Engineer: What surface does the binder cover, and what are the starting sequences?

Analyst: It covers a largely helical face of a Fur family transcriptional regulator from Klebsiella pneumoniae, where charged and polar side chains mix with exposed tyrosines. The binder is an antibody Fv, numbered sequentially along each chain. All structures and binding changes here come from a model's predictions, not from measurement.

Target: MIESKKIRISPLRERVYNFVSHAKEKGPSAYQILELMKKYNPNAKPATVYRSLDYLQQAGIIVKIECCSKFIKKNNLSSDV

Starting Fv: VH: QVQLVQSGAEVKKPGSSVKVSCKASGGSISSGIVSWVRQAPGQGLEWMGWIYGSYRYANYAQKFQGRVIITADESSNTAYMELNSLKSEDTAVYYCAKEPPPDLDDYSDDDSIYFGIWGQGTMVTVSS VL: DIVLTQTPLSLPVSLGDQASISCRSSQSLLDEYGNNNLHWYLQKPGQSPKLLIYKASNRASGVPDRFSGSGSGTDFTLKISRVEAEDLGVYFCSQSLDESNITFGAGTKLELK

Co-folded model of the target and the binder:
């Protein structure tokens, strides 16, 4: 709790972090985070979420769980490719 | 540190297709946005589209929708741009360009696309 | 489409001059987070474009401090305090407010008198 407040991140990145940190034990996918973001900002875009997740991973604040919550699900990206 | 090296020049006939490659070194092609921008001789810059490879998400400029396919292959660390149904006005230098690495000390950097890393360009000439 | 209008299209200078290049947008580039989604690139003859300024006023790594960007909303300016020979080329502004339709200005050619 206190550790998450030490970092200086933008409000956008902080909102993404809060969705990850408050999620159930499995953690959210990028698609789930985008849907949650759209409740705050209907204009939220996938690239915005992707950039925030990559930043938080590089900063060592979140990790991607490959085995249990696959990040790249068909529903998230398949229609655009 | 990240560098982008593109495939060599190509001469194509009208109606054919071209596929230009963009290989990354010093970083992952799929980490962040890779954009394709072209420049006809003596003209300005024209954005064609981009891909966020690790999320398999692409956007295309309306002008090129249906003619361009942008892909990224993590195993070869290479992005590709394929342009179909070539016309003489597609004669241009084609650039790949990539976001700079995240600056962890830049508090304001989280929602704007700009390109700090550019490939050397690939000349594509379309002539009969 | 967001149209970017650069002025002048050609800017003849002498080395050591101050240069000023304008980019005007057909709509505000200021997003809800307070960022101006306007960027400046320099293309030297025979070279790929290079990023100079991002988000209106931030110098990219390795860019000399004689380059500065300013402006907000619809009106943006790139200034070069003392033009050097290596600064010659074509300057492009670009907007990424609409990430699905990134656009460029027509360019400003900085050239010797």
């Amino acid at each position: 709790m206190i550790e998450s407040k030490k970092i200086r991140i933008s409000p956008l990145r902080e909102r993404v972090y809060n969705f990850v940190s408050h999620a159930k034990e499995k953690g959210p996918s990028a698609y789930q985070i985008l849907e949650l973001m759209k409740k705050y900002n209907p204009n939220a875009k996938p690239a915005t979420v992707y950039r925030s997740l990559d930043y938080l991973q590089q900063a060592g604040i979140i990790v991607k769980i490959e085995c249990c919550s696959k990040f790249i699900k068909k529903n998230n990206l398949s229609s655009d490719v | 540190q990240v560098q982008l090296v593109q495939s060599g020049a190509e001469v194509k006939k009208p109606g054919s297709s071209v596929k230009v490659s963009c290989k990354a070194s010093g970083g992952s092609i799929s980490s962040g946005i890779v954009s394709w921008v072209r420049q006809a001789p003596g003209q300005g810059l024209e954005w064609m589209g981009w891909i966020y490879g690790s999320y398999r998400y692409a956007n295309y400029a309306q002008k090129f929708q249906g003619r361009v396919i942008i892909t990224a292959d993590e195993s070869s660390n290479t992005a590709y741009m394929e342009l179909n149904s070539l016309k003489s006005e597609d004669t241009a230098v084609y650039y790949c360009a990539k976001e700079p690495p995240p600056d962890l000390d830049d508090y304001s950097d989280d929602d704007s696309i700009y390109f700090g890393i550019w490939g050397q360009g690939t000349m594509v000439t379309v002539s009969s | 489409d967001i149209v970017l209008t650069q002025t002048p299209l050609s800017l003849p200078v002498s080395l050591g001059d101050q240069a000023s290049i304008s980019c005007r947008s057909s709509q505000s580039l200021l997003d809800e987070y307070g960022n101006n989604n306007l960027h400046w690139y320099l293309q030297k003859p025979g070279q790929s474009p290079k990023l100079l300024i991002y988000k209106a006023s931030n110098r990219a790594s390795g860019v000399p401090d004689r380059f500065s960007g300013s402006g907000s909303g619809t009106d943006f300016t790139l200034k070069i305090s003392r033009v050097e020979a290596e600064d010659l080329g074509v300057y492009f502004c670009s907007q990424s407010l609409d990430e699905s339709n990134i656009t460029f200005g027509a360019g400003t050619k900085l050239e010797l008198k």

Engineer: The first trial combines VH Gly32Ser in CDR-H1 with VH Tyr57Asp in CDR-H2. What happens?

Analyst: Predicted binding is weaker, so the starting design remains the current lead. VH Tyr57 rests against target Pro46 and Tyr50. Aspartate keeps contact with Tyr50 and hydrogen-bonds to it, but no longer reaches Pro46. VH Gly32 only grazes target Asp54, and serine finds no steady partner. VH Asp106 also loses its backbone hydrogen bond to target Arg13. The lost ring may matter, though the changes are not separated.

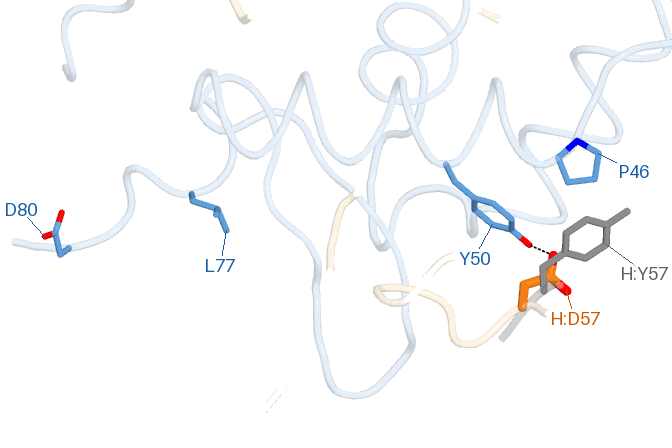
VH Tyr57Asp near target Pro46 and Tyr50, with the old side chain gray, the new one orange and target residues blue. In every panel, a dashed line is a polar contact in that particular model; the text follows the consensus of the predictions, so the two can differ.

Engineer: What about VH Tyr52Gln with VH Tyr57Lys, both in CDR-H2?

Analyst: The pair is predicted to be very harmful, and the model cannot place the binder reliably. In the current lead, VH Tyr52 lies against target Tyr50, Arg51 and Asp54 and hydrogen-bonds to Asp54, while VH Tyr57 covers Pro46 and Tyr50. Flexible polar side chains probably substitute poorly for these broad rings.

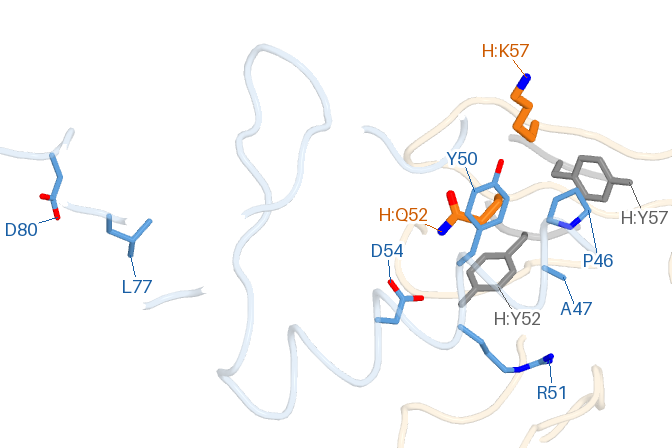
VH Tyr52Gln and Tyr57Lys with target Pro46, Tyr50, Arg51 and Asp54.

Engineer: And VH Ile33Tyr in CDR-H1 with VH Tyr55Ala in CDR-H2?

Analyst: Predicted binding is much weaker, with no trustworthy pose. VH Tyr55 normally contacts target Ala30, Tyr50, Asp54 and Phe71 and hydrogen-bonds to Asp54. Alanine is too short to span that patch. VH Ile33 only brushes target Ala47 and Arg51, but a tyrosine there could crowd the interface. Either change could be responsible.

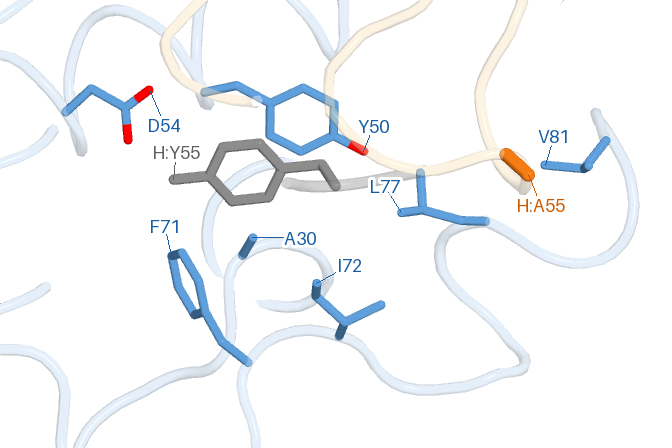
VH Tyr55Ala laid onto the earlier design's pose, with target Ala30, Tyr50, Asp54 and Phe71.

Engineer: How does VH Tyr55Met fare alongside VH Ile113Glu in CDR-H3?

Analyst: The combination is computed to be unfavorable, and its pose is uncertain. Methionine offers nonpolar bulk but lacks the hydroxyl that bonds to target Asp54. VH Ile113 sits just within reach of target Arg51, so glutamate might seem a natural partner, yet no salt bridge can be established from this prediction.

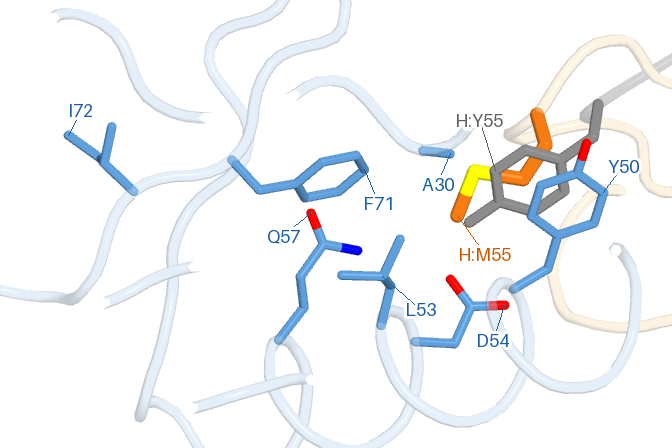
VH Tyr55Met with target Ala30, Tyr50, Leu53, Asp54 and Phe71.

Engineer: Suppose VH Tyr57Phe comes with VH Leu104Asn in CDR-H3.

Analyst: Predicted binding is weaker. Phenylalanine preserves the contacts with target Pro46 and Tyr50. VH Leu104, however, packs against target Tyr55, Gln58 and Ala59 and bonds to that tyrosine through its backbone, and asparagine holds none of this. New links from VH Ser112 to target Arg51 and VL Asp31 to target Lys45 do not compensate. Losing the leucine is the likelier cause.

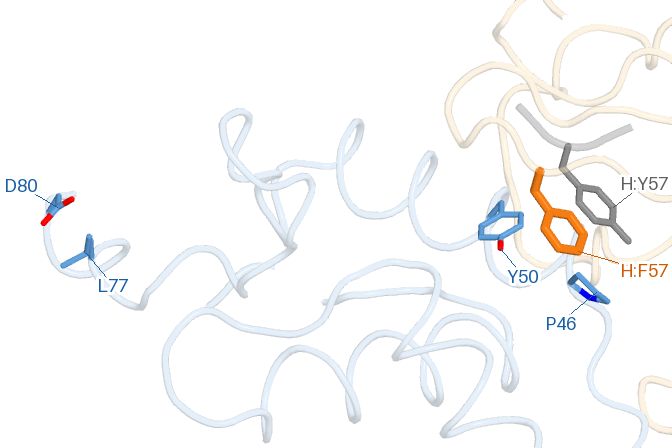
VH Tyr57Phe beside target Pro46 and Tyr50.

Engineer: What comes of VH Tyr57Ile with VL Glu99Phe in CDR-L3?

Analyst: They are predicted to be strongly harmful, leaving no dependable pose. Branched isoleucine replaces the flat ring over target Pro46 and Tyr50, and phenylalanine replaces an acid lying against target Lys45. Poorer shape matching and lost charge pairing are both plausible causes.

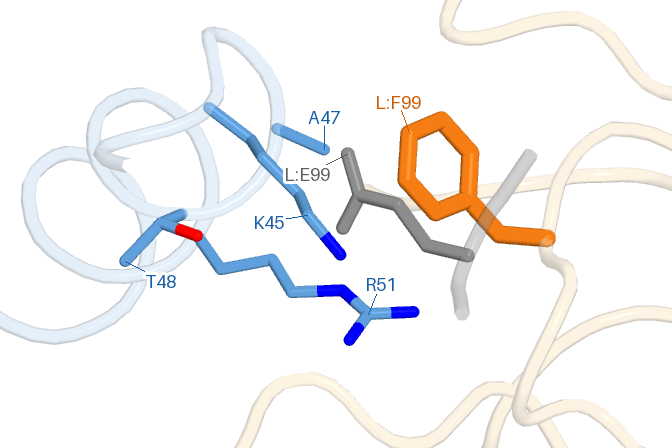
VL Glu99Phe with target Lys45, Ala47, Thr48 and Arg51.

Engineer: What does VH Asp110Ser do on its own in CDR-H3?

Analyst: It is predicted to be harmless, with no clear gain, and is not carried forward. The aspartate has only marginal contact with target Arg13 and Arg51. Serine hydrogen-bonds to Arg13 and, through its backbone, to Arg51. Those bonds may simply offset the lost attraction between an acid and nearby arginines.

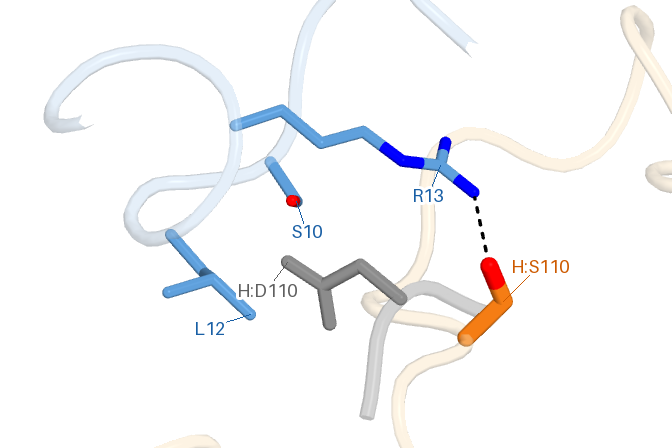
VH Asp110Ser near target Ser10, Leu12 and Arg13.

Engineer: And VH Pro102Ile, in the same loop?

Analyst: Predicted binding is stronger, and this variant becomes the current lead. Proline contacts only target Gln58, whereas isoleucine reaches Asp54 and Tyr55 as well. The larger nonpolar side chain probably fills space along the helix, where a tyrosine ring and the carbon portions of polar residues offer a packing surface.

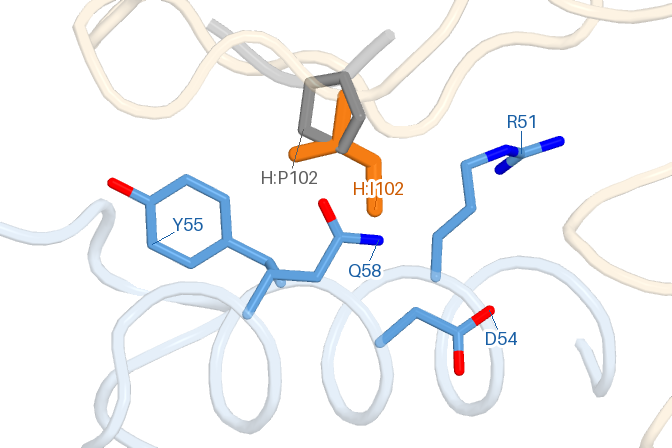
VH Pro102Ile with target Arg51, Asp54, Tyr55 and Gln58.

Engineer: From there, what about VH Ile102Glu with VL Tyr33Ile in CDR-L1?

Analyst: This is computed to be highly unfavorable, and the binder's placement becomes unreliable. Glutamate would put a negative charge where isoleucine packs against target Asp54. The VL change removes a ring that contacts target Leu12 and hydrogen-bonds to Asn41. Their separate costs are unknown.

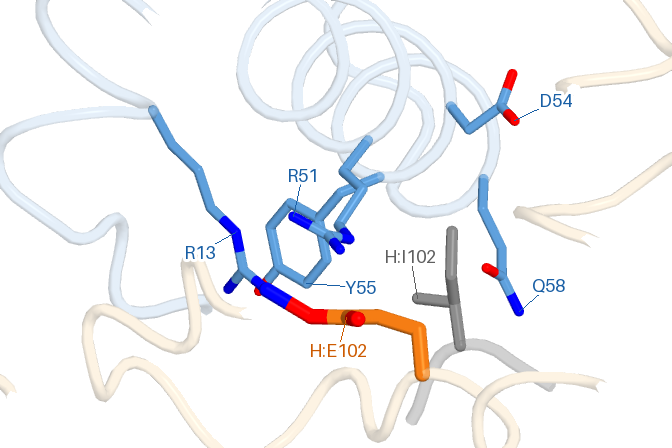
VH Ile102Glu with target Arg51, Asp54, Tyr55 and Gln58.

Engineer: How does VH Tyr55Met behave alone?

Analyst: Predicted binding is essentially unchanged, so the current lead keeps tyrosine. Methionine covers the same target residues: Ala30, Tyr50, Leu53, Asp54 and Phe71. The hydroxyl's bond to Asp54 goes, while VH Ser31 gains bonds to target Asp54 and Gln58, and VH Arg56 to target Ser69. Filling the patch seems more important than being aromatic. That casts suspicion on VH Ile113Glu in the earlier pair, although the background differs.

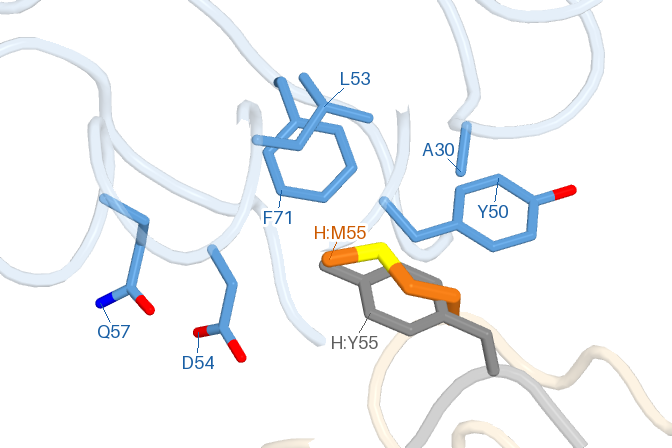
VH Tyr55Met with target Ala30, Tyr50, Leu53, Asp54 and Phe71.

Engineer: What follows from VH Ile33Val together with VL Glu32Arg in CDR-L1?

Analyst: The pair is predicted to be helpful, and both changes enter the current lead. Valine stays in light contact with target Ala47 and withdraws from Arg51. Arginine exchanges glutamate's hydrogen bond to target Asn41 for one to the backbone of Asn43.

CDR-H3 adjusts too: VH Asp109 bonds to the target Leu12 backbone, the VH Ser112 backbone bonds to target Arg51, and VH Asp111 shifts its packing from target Thr48 to Lys45. VL Tyr33 loosens against Leu12. The gain may come from this wider resettling, and neither change can take sole credit.

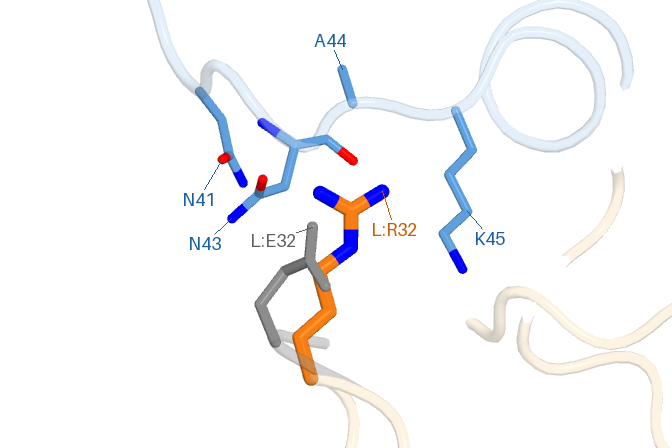
VL Glu32Arg beside target Asn41, Asn43, Ala44 and Lys45.

Engineer: And VH Ser54Leu in CDR-H2 with VL Tyr33Phe?

Analyst: Together they are computed to be favorable and join the current lead. Serine skims target Lys64, and leucine adds faint contacts with Asp54 and Gln57. The VL ring still brushes target Leu12 but no longer Thr48. Meanwhile, VH Ser31 gains hydrogen bonds to target Asp54 and Gln58, and VH Tyr55 switches its bond to the Asp54 backbone. The changed residues touch too lightly to explain the gain directly.

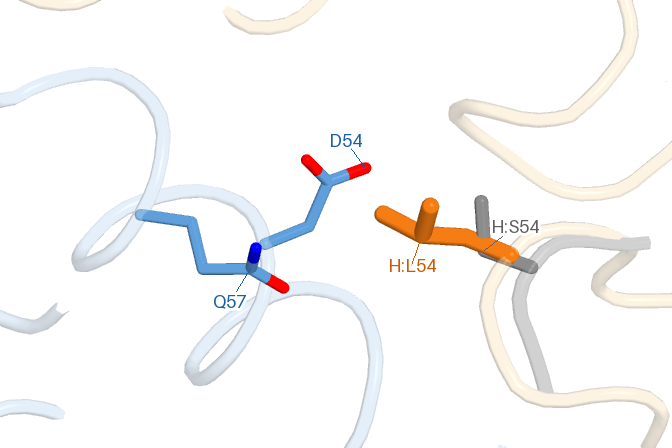
VH Ser54Leu near target Asp54 and Gln57.

Engineer: What happens with VH Tyr52Trp and VH Leu54Phe?

Analyst: Predicted binding is far weaker. Tryptophan retains target Tyr50, Arg51 and a hydrogen bond to Asp54, but its packing moves from Asp54 to Ala47. Phenylalanine remains as peripheral as leucine. VH Trp50 loses target Ala47, and VH Ser31 and VH Tyr55 lose their bonds to Asp54, although VL Arg32 gains one to target Thr48. The added bulk may be displacing well-seated neighbors.

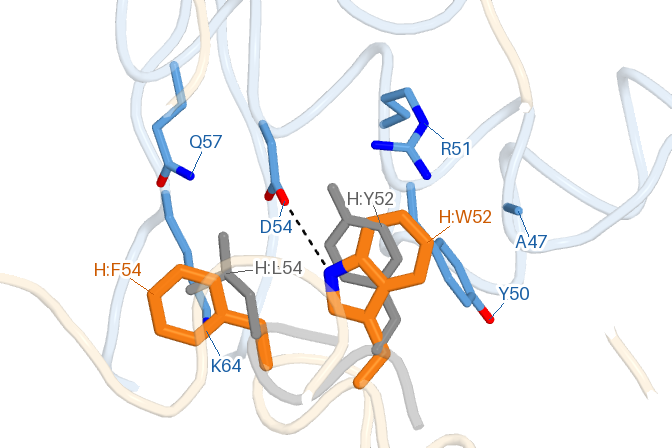
VH Tyr52Trp and Leu54Phe with target Ala47, Tyr50, Arg51, Asp54, Gln57 and Lys64.

Engineer: What about VH Tyr57Asp, now with VH Tyr107Asp in CDR-H3?

Analyst: The pair is predicted to be harmful. VH Asp57 again contacts and hydrogen-bonds to target Tyr50, but gives up Leu34 and Pro46. VH Asp107 lies against target Arg8, as the tyrosine does, without forming a salt bridge. VH Tyr55 also loses contacts with target Asp54 and Gln57, and VH Ile102 with Arg51. Both trials containing VH Asp57 suggest that a hydrogen bond does not repay the ring's packing.

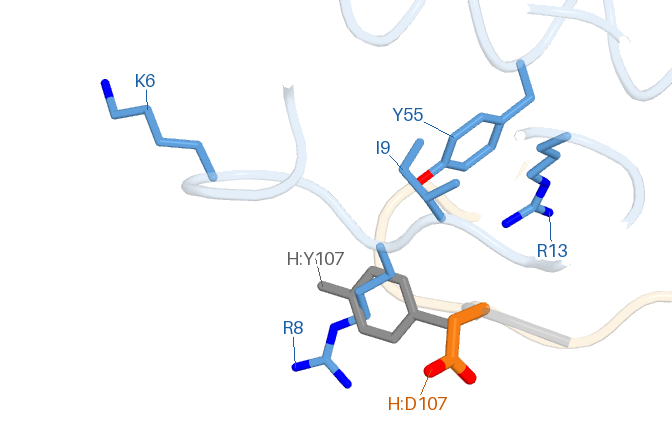
VH Tyr107Asp near target Lys6, Arg8, Ile9 and Arg13.

Engineer: How do VL Leu97Gln and VL Glu99Trp fare in CDR-L3?

Analyst: They are computed to be very unfavorable. The backbone bond from VL position 97 to target Lys45 disappears. Tryptophan keeps contact with Lys45 and Ala47 and adds Thr48, but lacks glutamate's charge and its bond to the Ala47 backbone. Across the interface, VH Tyr55 loosens from target Asp54 and VH Ile102 from Arg51. Extra bulk seems a poor exchange for these polar anchors.

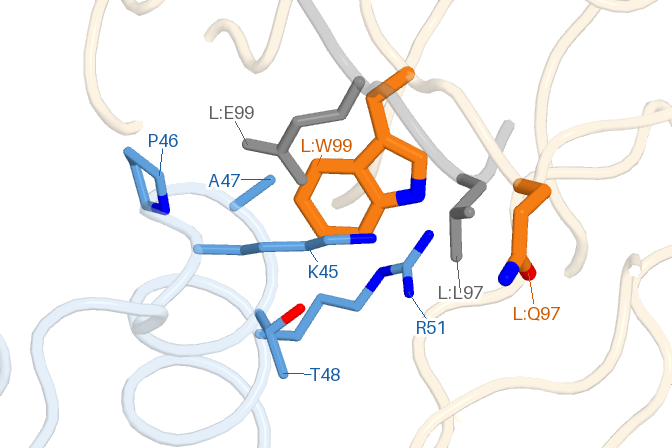
VL Glu99Trp and Leu97Gln with target Lys45, Pro46, Ala47 and Thr48.

Engineer: What does VH Ile102Asp do alone?

Analyst: Predicted binding is much weaker. Isoleucine now packs against target Arg51, Asp54, Tyr55 and Gln58, while aspartate manages only a hydrogen bond to Gln58. Nearby bonds rearrange, with VH Ser31 losing its hold on Asp54 and Gln58. Lost packing and repulsion from target Asp54 are likely reasons, consistent with the earlier glutamate variant.

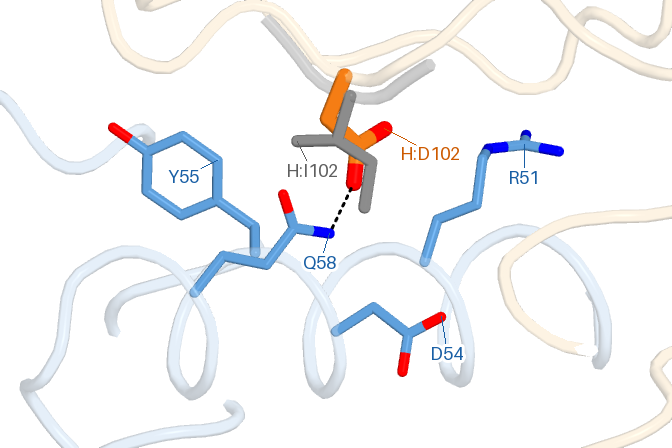
VH Ile102Asp with target Arg51, Asp54, Tyr55 and Gln58.

Engineer: And VH Tyr52Glu alone?

Analyst: It is predicted to be severely harmful, with no credible pose. The change removes the ring lying against target Tyr50, Arg51 and Asp54, and replaces a hydrogen-bond donor to Asp54 with a like charge. Any attraction to Arg51 appears insufficient.

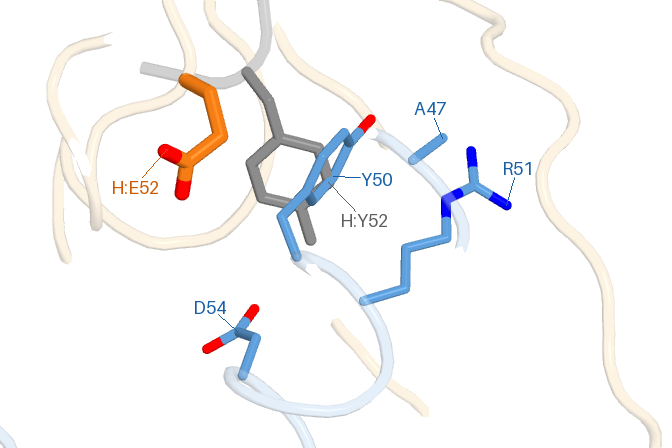
VH Tyr52Glu with target Ala47, Tyr50, Arg51 and Asp54.

Engineer: Which design comes out best overall?

Analyst: The current lead, carrying VH Ile33Val, Ser54Leu and Pro102Ile with VL Glu32Arg and Tyr33Phe. Its predicted binding is far stronger than the starting design's, and its modelled interface is confident.

Final Fv: VH: QVQLVQSGAEVKKPGSSVKVSCKASGGSISSGVVSWVRQAPGQGLEWMGWIYGLYRYANYAQKFQGRVIITADESSNTAYMELNSLKSEDTAVYYCAKEPPIDLDDYSDDDSIYFGIWGQGTMVTVSS VL: DIVLTQTPLSLPVSLGDQASISCRSSQSLLDRFGNNNLHWYLQKPGQSPKLLIYKASNRASGVPDRFSGSGSGTDFTLKISRVEAEDLGVYFCSQSLDESNITFGAGTKLELK

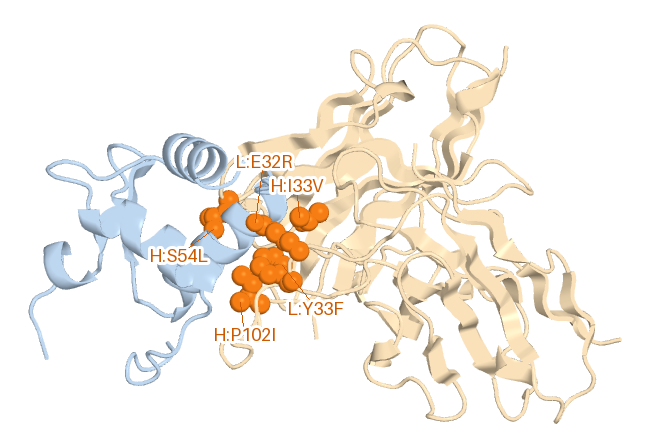
The whole final complex, with the target pale blue, the binder pale orange and side chains that differ from the start as orange spheres.

Engineer: So what does this target want from a binder?

Analyst: The predictions favor close packing along the target helix from Pro46 to Ala59. That means tyrosine at VH 52, a ring at VH 57 over target Pro46 and Tyr50, and a sizable side chain, tyrosine or methionine, at VH 55. They favor nonpolar residues at VH 102 and 104 against target Tyr55 and Gln58, with the clearest evidence for isoleucine at 102.

Polar anchors accompany that packing: VH Glu99 forms a salt bridge with target Arg51, VH Ser31 bonds to target Asp54 and Gln58, and VL Leu97 and Glu99 hold target Lys45 and Ala47.

The predictions argue against acids at VH 52 and 102, near target Asp54. More tentatively, because those changes come in pairs, they disfavor giving up the ring at VH 57, shrinking VH 55 to alanine, enlarging VH 52, or putting an aromatic residue at VL 99.